# Changes to a nanobody at its interface with a YCII-related protein

The target was a YCII-related domain-containing protein from Candidatus Glassbacteria: MEKIEYAVILKPARENFIRTITTEESRAVEGHFEYFKMLFEKGALKYAGRCEDGYLGLAILECENEPEARALMAEDPAIASGVFEHTIKAWRTALVVERWS

The starting binder was a 119-residue nanobody: EVQLVESGGGLVQPGGSLRLSCAASGFTFSDYLMSWVRQAPGKGLEWVSYILGTGGLTNYADSVKGRFTISRDNSKNTLYLQMNSLRAEDTASYYCARRSEDSDNYDVWGQGTLVTVSS

The two are predicted to dock like this:
Amino acid sequence: MEKIEYAVILKPARENFIRTITTEESRAVEGHFEYFKMLFEKGALKYAGRCEDGYLGLAILECENEPEARALMAEDPAIASGVFEHTIKAWRTALVVERWS
Amino acid sequence: EVQLVESGGGLVQPGGSLRLSCAASGFTFSDYLMSWVRQAPGKGLEWVSYILGTGGLTNYADSVKGRFTISRDNSKNTLYLQMNSLRAEDTASYYCARRSEDSDNYDVWGQGTLVTVSS
Repeated sequence: MEKIEYAVILKPARENFIRTITTEESRAVEGHFEYFKMLFEKGALKYAGRCEDGYLGLAILECENEPEARALMAEDPAIASGVFEHTIKAWRTALVVERWS
Repeated sequence: EVQLVESGGGLVQPGGSLRLSCAASGFTFSDYLMSWVRQAPGKGLEWVSYILGTGGLTNYADSVKGRFTISRDNSKNTLYLQMNSLRAEDTASYYCARRSEDSDNYDVWGQGTLVTVSS
């Protein structure tokens, strides 16, 4: 069964997010990390990272189609609560090393 | 009993390094955002850094960014602050503090550890 890669671009929904994070927002971010870890363990999430300054986060999903990618992201606590905004685009990996770090 | 106990403070020359530790007990450490806050002699409290319960996000005051590193070991219930390139203005009592579950306030504080940076 062939699967397609999708890039997910994540951004905080408001300015100065990292510097001014509230307790409620920090909980959504904790849930987001746990959700991404679960997707990674199941093989649906191939890569996740973020800019050091918090400008954006990038995730690469592998799934059957765009509706599935959108359904997976809709379950992310930070996306569902509106703490993160996201964009999903079909992705074509051109180059990857055998060992990333 | 909920407790935070800091250690690792001392006298150091400018440009030197220290590592502070904060031992937590009496609560589920990994559930809480933790911070370092300092107080220079005769001054008010200055927030230094925070770290989320999982360690997935950290942030620093501009005055320490690039020189200080916050970290945690949830298996040892310990919060750390690695302080490098220390300056005289870093002289302060350093406190670890736990973020409340229900507000943006800190509800548990340690007694502090004194860091003196002097030539």

The site comprised helical segments of the target and the loop residues Ile21 and Thr22. The binder's CDR2 initially lay against target Ile18, Ile21, Ser26, Val29 and Glu30, while CDR3 reached Ile21, Thr22, Thr23 and Arg27. Numbering is sequential along each chain and follows no antibody scheme.

All structures, and the effects on binding inferred from them, were computed rather than measured. Each round changed the binder and compared the variant with the incumbent, the best design so far.

## Round 1

Leu33→Tyr, Asn59→Lys and Ser100→Gln were combined. Leu33 had grazed target Ile21 and Ser26, Asn59 had rested against Ile18, and Ser100 had brushed Thr23. The set was predicted to be deleterious. No reliable pose emerged, and no single change could be blamed.

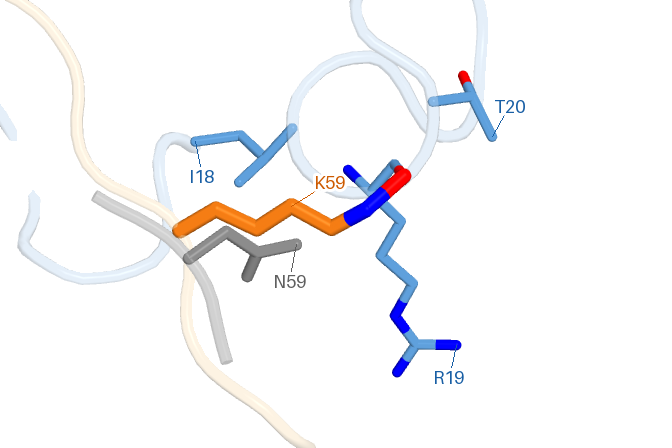
Asn59→Lys near target Ile18, Arg19 and Thr20, with the old side chain gray, the new one orange and target residues blue. The close-ups each come from a single predicted structure, whose polar contacts are dashed; the text counts only contacts that most of the models share.

## Round 2

Ser100→Lys altered only the CDR3 serine that brushed target Thr23. The variant was less likely to bind, by the model, and could not be placed confidently. A long, charged side chain may have fitted this loop poorly, although so faint a contact explained little.

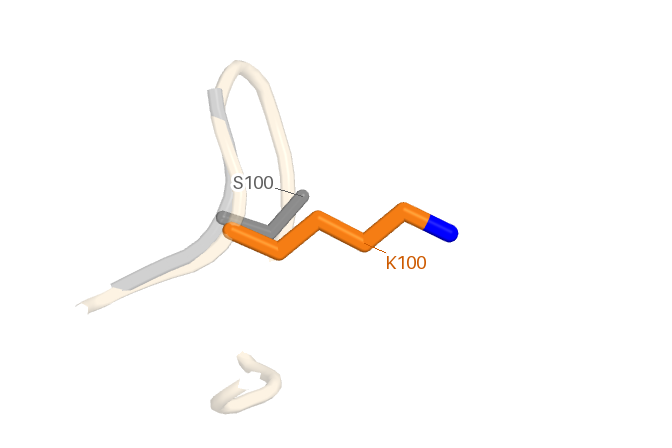
Ser100→Lys overlaid on the earlier pose, with no target residue close enough to draw.

## Round 3

Tyr50→Thr, Gly53→Arg and Glu101→Asn came together. Tyr50 had hydrogen-bonded to the target's Ile18 backbone and packed against Ile18 and Ile21; the backbones of Gly53 and Glu101 had bonded to target Glu30 and Arg27, respectively. A predicted loss followed, with no dependable pose. Any of these contacts might have been disturbed.

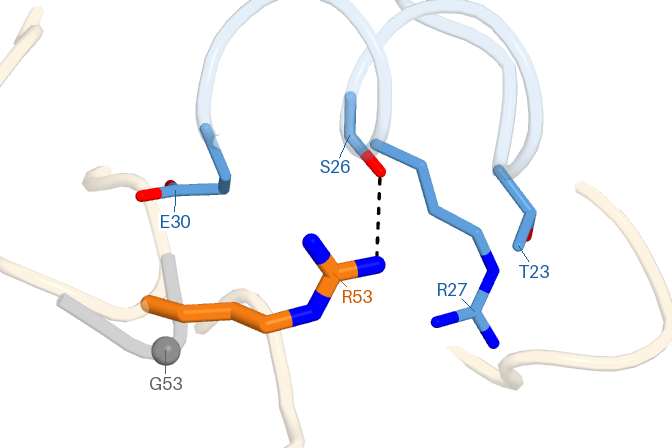
Gly53→Arg near target Thr23, Ser26, Arg27 and Glu30.

## Round 4

Leu57→Lys replaced a CDR2 side chain resting on target Ile18. It was computed to be unfavorable. The pose became uncertain, possibly because a charged group made a poor partner for nonpolar isoleucine.

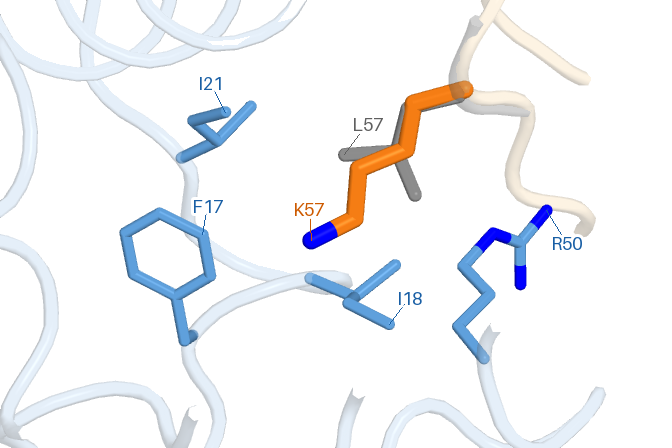
Leu57→Lys overlaid on the earlier pose, near target Phe17, Ile18, Ile21 and Arg50.

## Round 5

Leu52→Lys affected the CDR2 residue nestled against target Ser26, Val29 and Glu30. The change was predicted to destabilize the complex, and no convincing pose was found. Despite the nearby glutamate, burying a charge beside valine was probably costly.

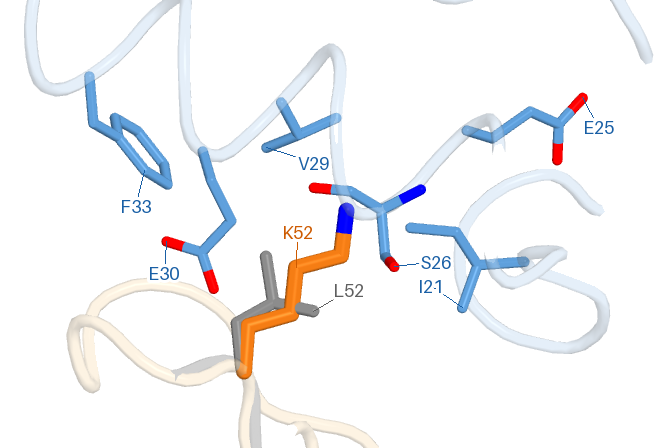
Leu52→Lys overlaid on the earlier pose, near target Ser26, Val29 and Glu30.

## Round 6

Thr54→Ser removed a methyl group from a CDR2 residue that packed against target Glu30 and hydrogen-bonded to it through backbone and side chain. This was a predicted gain, and the variant became the incumbent. Serine kept the hydrogen bonds without the packing, suggesting that the hydroxyl mattered more than the methyl.

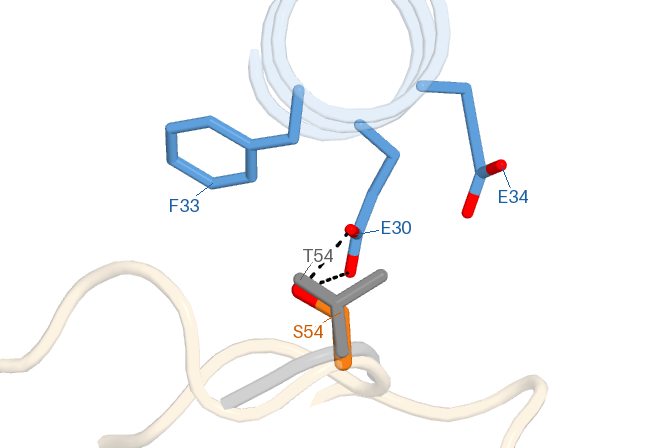
Thr54→Ser near target Glu30, Phe33 and Glu34.

## Round 7

Gly56→Arg added a side chain in CDR2, where the glycine backbone had bonded to target Arg50. It was predicted to be beneficial and was carried forward. Arg56 formed salt bridges with target Glu30 and Glu34 and lay against Phe33, plausibly outweighing repulsion from nearby Lys37.

The pose also shifted. In CDR1, the Asp31 backbone now bonded to target Arg27, while Tyr32 and the Leu33 backbone engaged Thr23. Binder Asn59 left Ile18, and the backbone bonds from binder Glu101 to Arg27 and Ser103 to Thr23 disappeared.

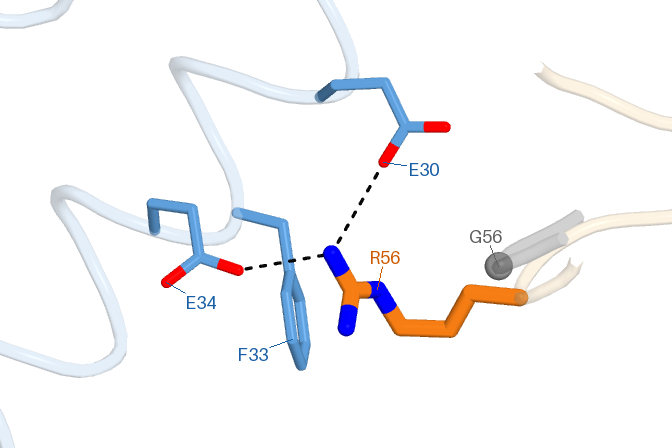
Gly56→Arg near target Glu30, Phe33 and Glu34, with the old binder overlaid on the new pose.

## Round 8

Tyr50→Arg replaced the ring that covered target Ile18 and Ile21 and hydrogen-bonded to the Ile18 backbone. The predicted loss was large, leaving no trustworthy pose. A flexible, charged side chain probably could not reproduce tyrosine's fit against the isoleucines.

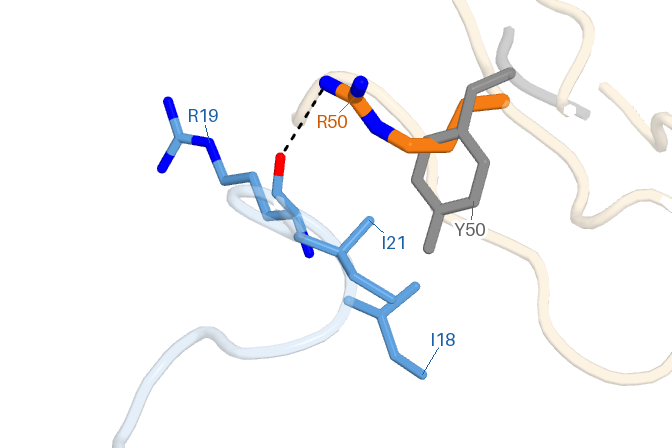
Tyr50→Arg near target Ile18, Arg19 and Ile21.

## Round 9

Leu52→Phe, Ser54→Thr and Arg99→Leu were tested together. Leu52 had contacted target Ser26, Val29 and Glu30, and Ser54 had bonded to Glu30. Arg99 had bonded to the target's Ile21 backbone, lain against Thr22 and made a backbone bond to Thr23.

The combination was computed to be strongly unfavorable. Phe52 additionally reached target Ile21, and Thr54 regained its packing against Glu30. Leu99 touched Ile21 and Thr22 and kept the Thr23 bond, but lacked arginine's side-chain hydrogen bond. That loss may have contributed, as may undoing round 6.

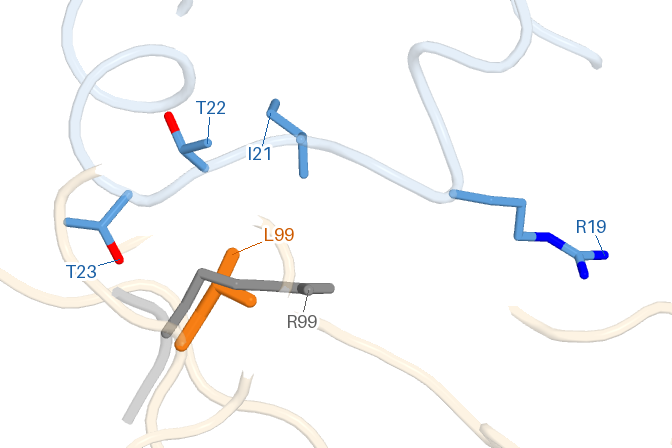
Arg99→Leu near target Arg19, Ile21, Thr22 and Thr23.

## Round 10

Leu33→Asn, Gly53→Met and Ser103→Trp spanned the CDRs. Leu33 had packed against target Ser26 and made a backbone bond to Thr23, the Gly53 backbone had bonded to Glu30, and Ser103 had skimmed Thr22. By the model, this variant was far less likely to bind. Without a reliable pose, the effects of added bulk and lost leucine packing could not be separated.

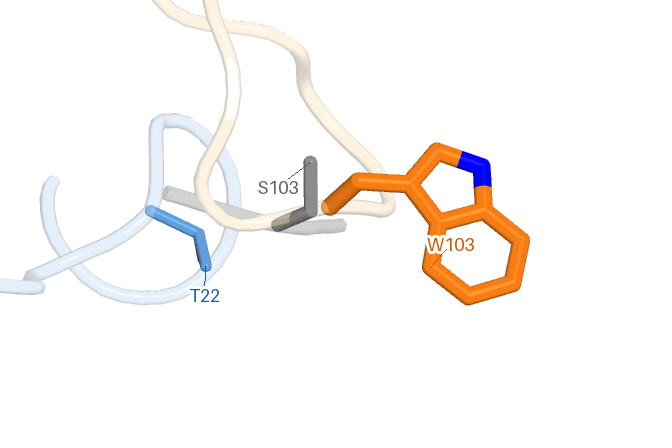
Ser103→Trp overlaid on the earlier pose, near target Thr22.

## Round 11

Tyr50→Asp put a short acid in place of the ring contacting target Ile18 and Ile21. It was predicted to be deleterious. Aspartate only grazed Ile18, and binder Asn59 returned to that residue. Like arginine, aspartate apparently could not replace tyrosine's combination of nonpolar surface and hydrogen bonding.

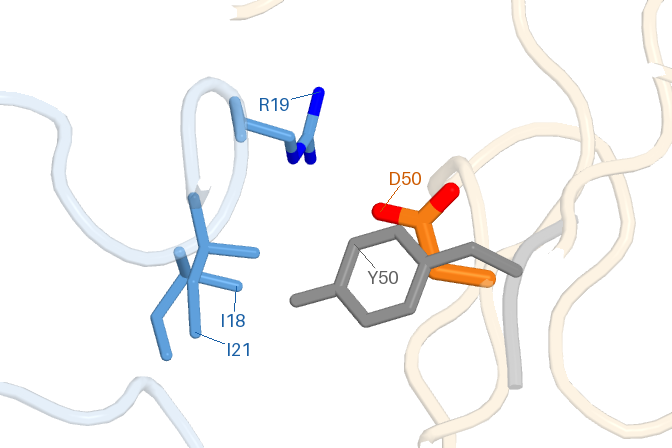
Tyr50→Asp near target Ile18, Arg19 and Ile21.

## Round 12

Glu101→Pro altered a CDR3 residue whose backbone bonded to target Thr22 and Glu24 and whose side chain formed a salt bridge with Arg27. The change was predicted to destabilize the complex severely, and the pose was unresolved. Proline lacks both the charge and a backbone NH, and its rigidity may also have distorted the loop.

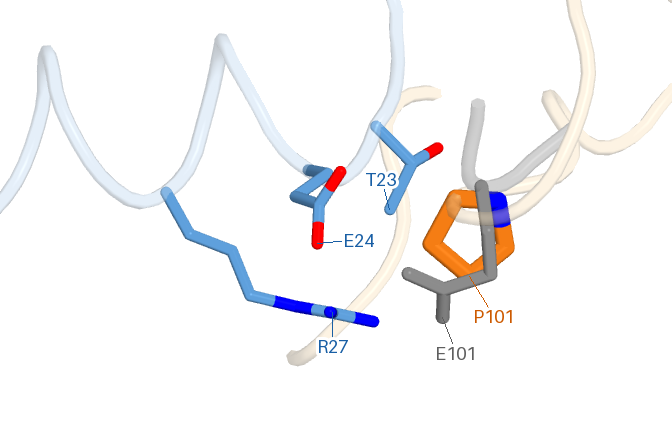
Glu101→Pro overlaid on the earlier pose, near target Thr23, Glu24 and Arg27.

## Round 13

Ser100→Gly removed the side chain of a residue now bonded, backbone to backbone, with target Thr23. A large predicted loss resulted. Glycine barely reached Thr23, and the pose shifted: CDR1 lost contacts with target Arg27 and Thr23, while CDR2 gained contacts with Ile18 and Arg50. Serine may have held CDR3 in a shape suited to the backbone pairing.

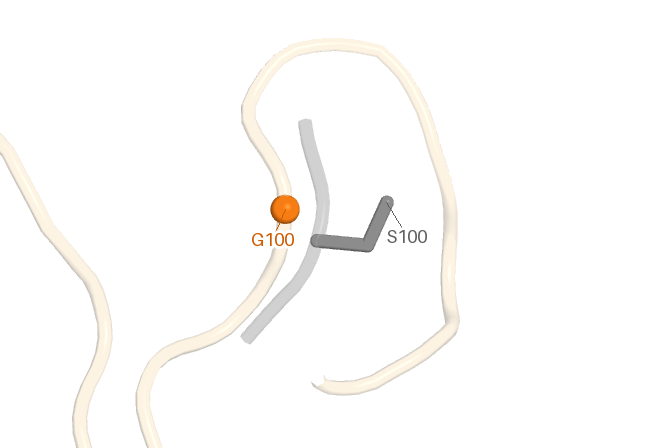
Ser100→Gly with the old binder overlaid on the new pose and no target residue close enough to draw.

## Round 14

Gly53→Asp, Ser54→Tyr and Asp104→His were introduced jointly. Gly53 and Ser54 had hydrogen-bonded to target Glu30, and Asp104 had rested on Thr20. The set was predicted to be highly deleterious and yielded no credible pose. Charge repulsion or crowding at Glu30 was plausible, but neither was tested alone.

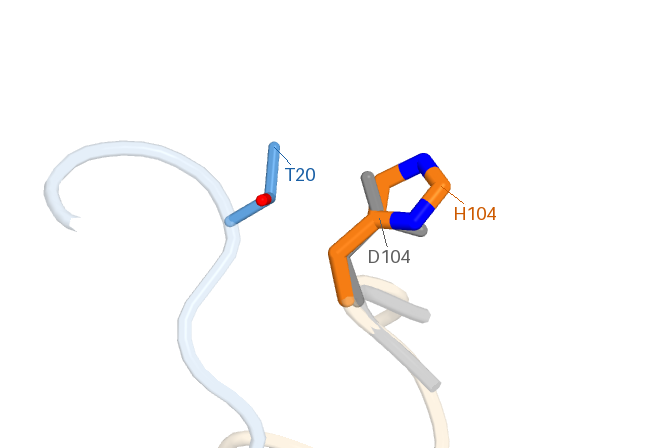
Asp104→His near target Thr20.

## Round 15

Leu33→Gln made polar the CDR1 residue that lay against target Ser26 and bonded through its backbone to Thr23. This was computed to be markedly unfavorable. Glutamine merely brushed target Ile21 and Ser26. Binder Asp31 and Tyr32 lost their contacts and Leu52 left Ser26, while CDR2 gained contacts with target Ile18 and Arg50. Leucine's compact, nonpolar shape probably helped seat CDR1.

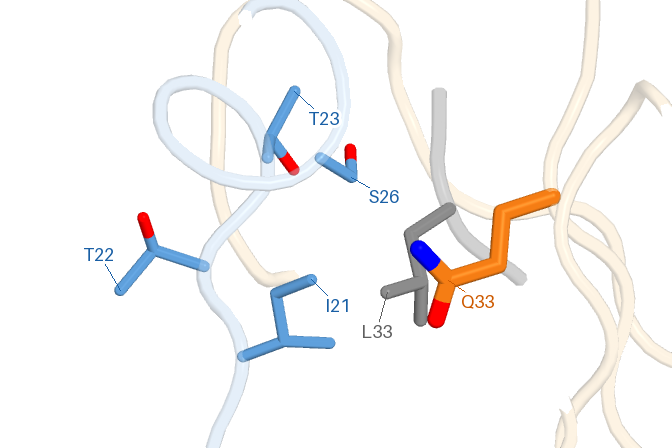
Leu33→Gln near target Ile21, Thr22, Thr23 and Ser26.

## Round 16

Ser100→Asn enlarged the residue paired with the target's Thr23 backbone. The model made this variant less likely to bind. Asparagine lost the pairing, and binder Leu33 no longer packed against target Ser26. With the glycine and lysine results, this suggested that serine's particular size and hydroxyl suited the loop.

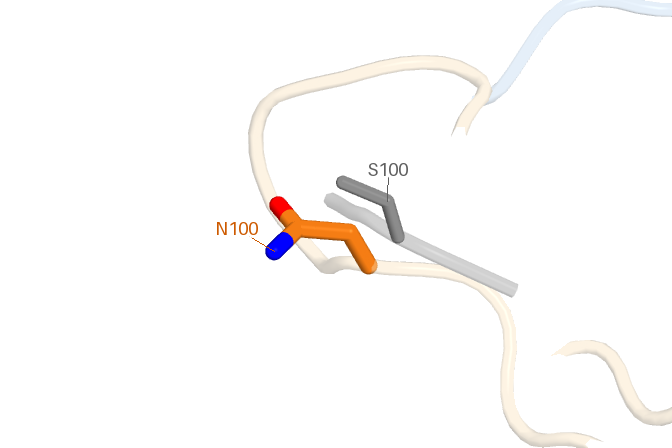
Ser100→Asn with the old binder overlaid on the new pose and no target residue close enough to draw.

## Round 17

Asp31→Asn, Leu52→Met and Arg56→Lys were combined. The Asp31 backbone had bonded to target Arg27, and Leu52 had contacted Ser26, Val29 and Glu30. Arg56 had paired with Glu30 and Glu34 and lain against Phe33, near Lys37.

The set was predicted to stabilize the complex and became the incumbent. Asn31 and Met52 preserved their predecessors' contacts. Lys56, still near target Lys37, kept only the Glu34 salt bridge, while binder Leu57 settled against Val29, Glu30 and Phe33. This new packing may have supplied the gain, but no individual change could be credited.

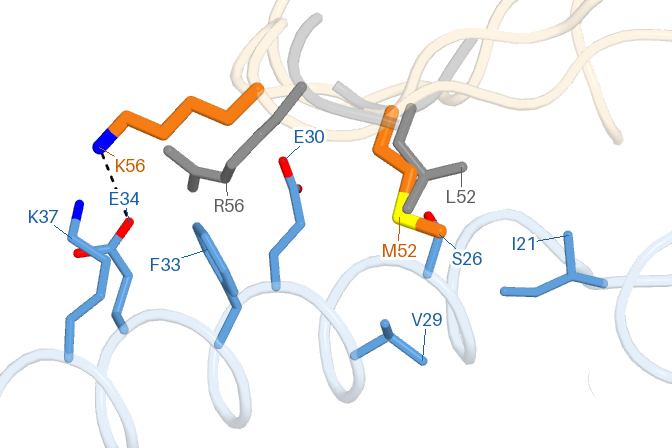
Leu52→Met and Arg56→Lys near target Ser26, Val29, Glu30, Phe33, Glu34 and Lys37.

## Round 18

Tyr32→Thr, Arg99→Glu and Ser100→Tyr altered residues that all contacted target Thr23. Arg99 had also bonded to the target's Arg19 and Ile21 backbones and lain against Thr22. The predicted loss was large, with no confident placement. Glutamate could not donate arginine's side-chain hydrogen bonds, although the other changes may also have contributed.

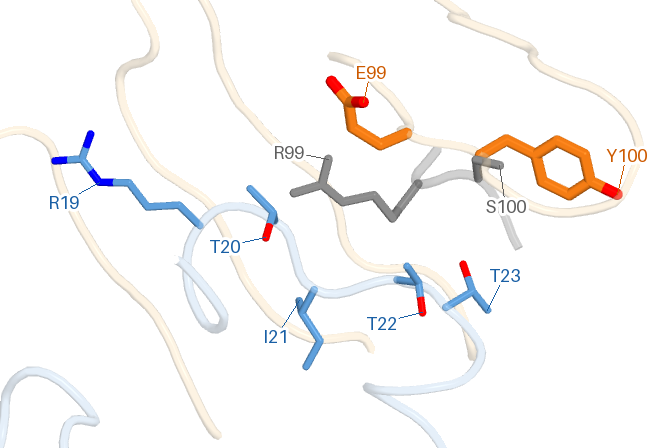
Arg99→Glu and Ser100→Tyr near target Arg19, Thr20, Ile21, Thr22 and Thr23.

## The final design and the target's preferences

The best design came from round 17 and differed from the start by Asp31→Asn, Leu52→Met, Thr54→Ser and Gly56→Lys. Its interface was modelled confidently, and it was predicted to be far more likely to bind than the starting nanobody.

Its sequence was: EVQLVESGGGLVQPGGSLRLSCAASGFTFSNYLMSWVRQAPGKGLEWVSYIMGSGKLTNYADSVKGRFTISRDNSKNTLYLQMNSLRAEDTASYYCARRSEDSDNYDVWGQGTLVTVSS

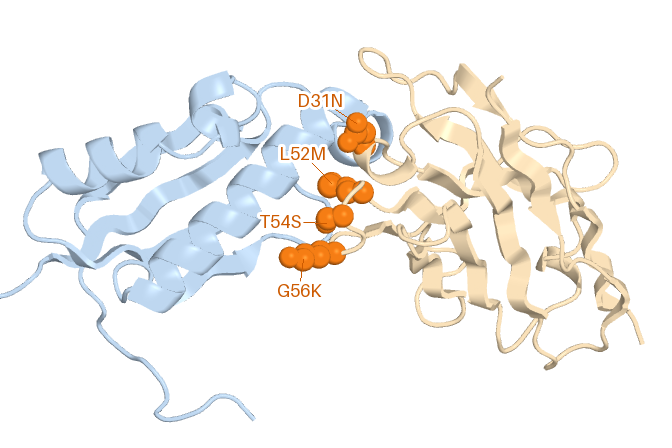
The final complex, with the target pale blue, the binder pale orange and side chains that differ from the start as orange spheres.

Along the target's helical surface, the predictions favored leucine or methionine at binder position 52 against Val29, leucine at 57, a small hydroxyl at 54 for Glu30, and a positive side chain at 56 for Glu34. Binder Tyr50 suited target Ile18 and Ile21, offering both a ring and a hydrogen bond.

Around target Thr23, the predictions favored retaining binder Leu33, Ser100 and Glu101, which supplied backbone hydrogen bonds, with Glu101 also pairing with target Arg27. Binder Tyr32, Gly53 and Arg99 were also best retained, though they were only changed in combinations. The predictions argued against charge at binder positions 50, 52 and 57, glutamine at 33, proline at 101, and either shrinking or enlarging Ser100.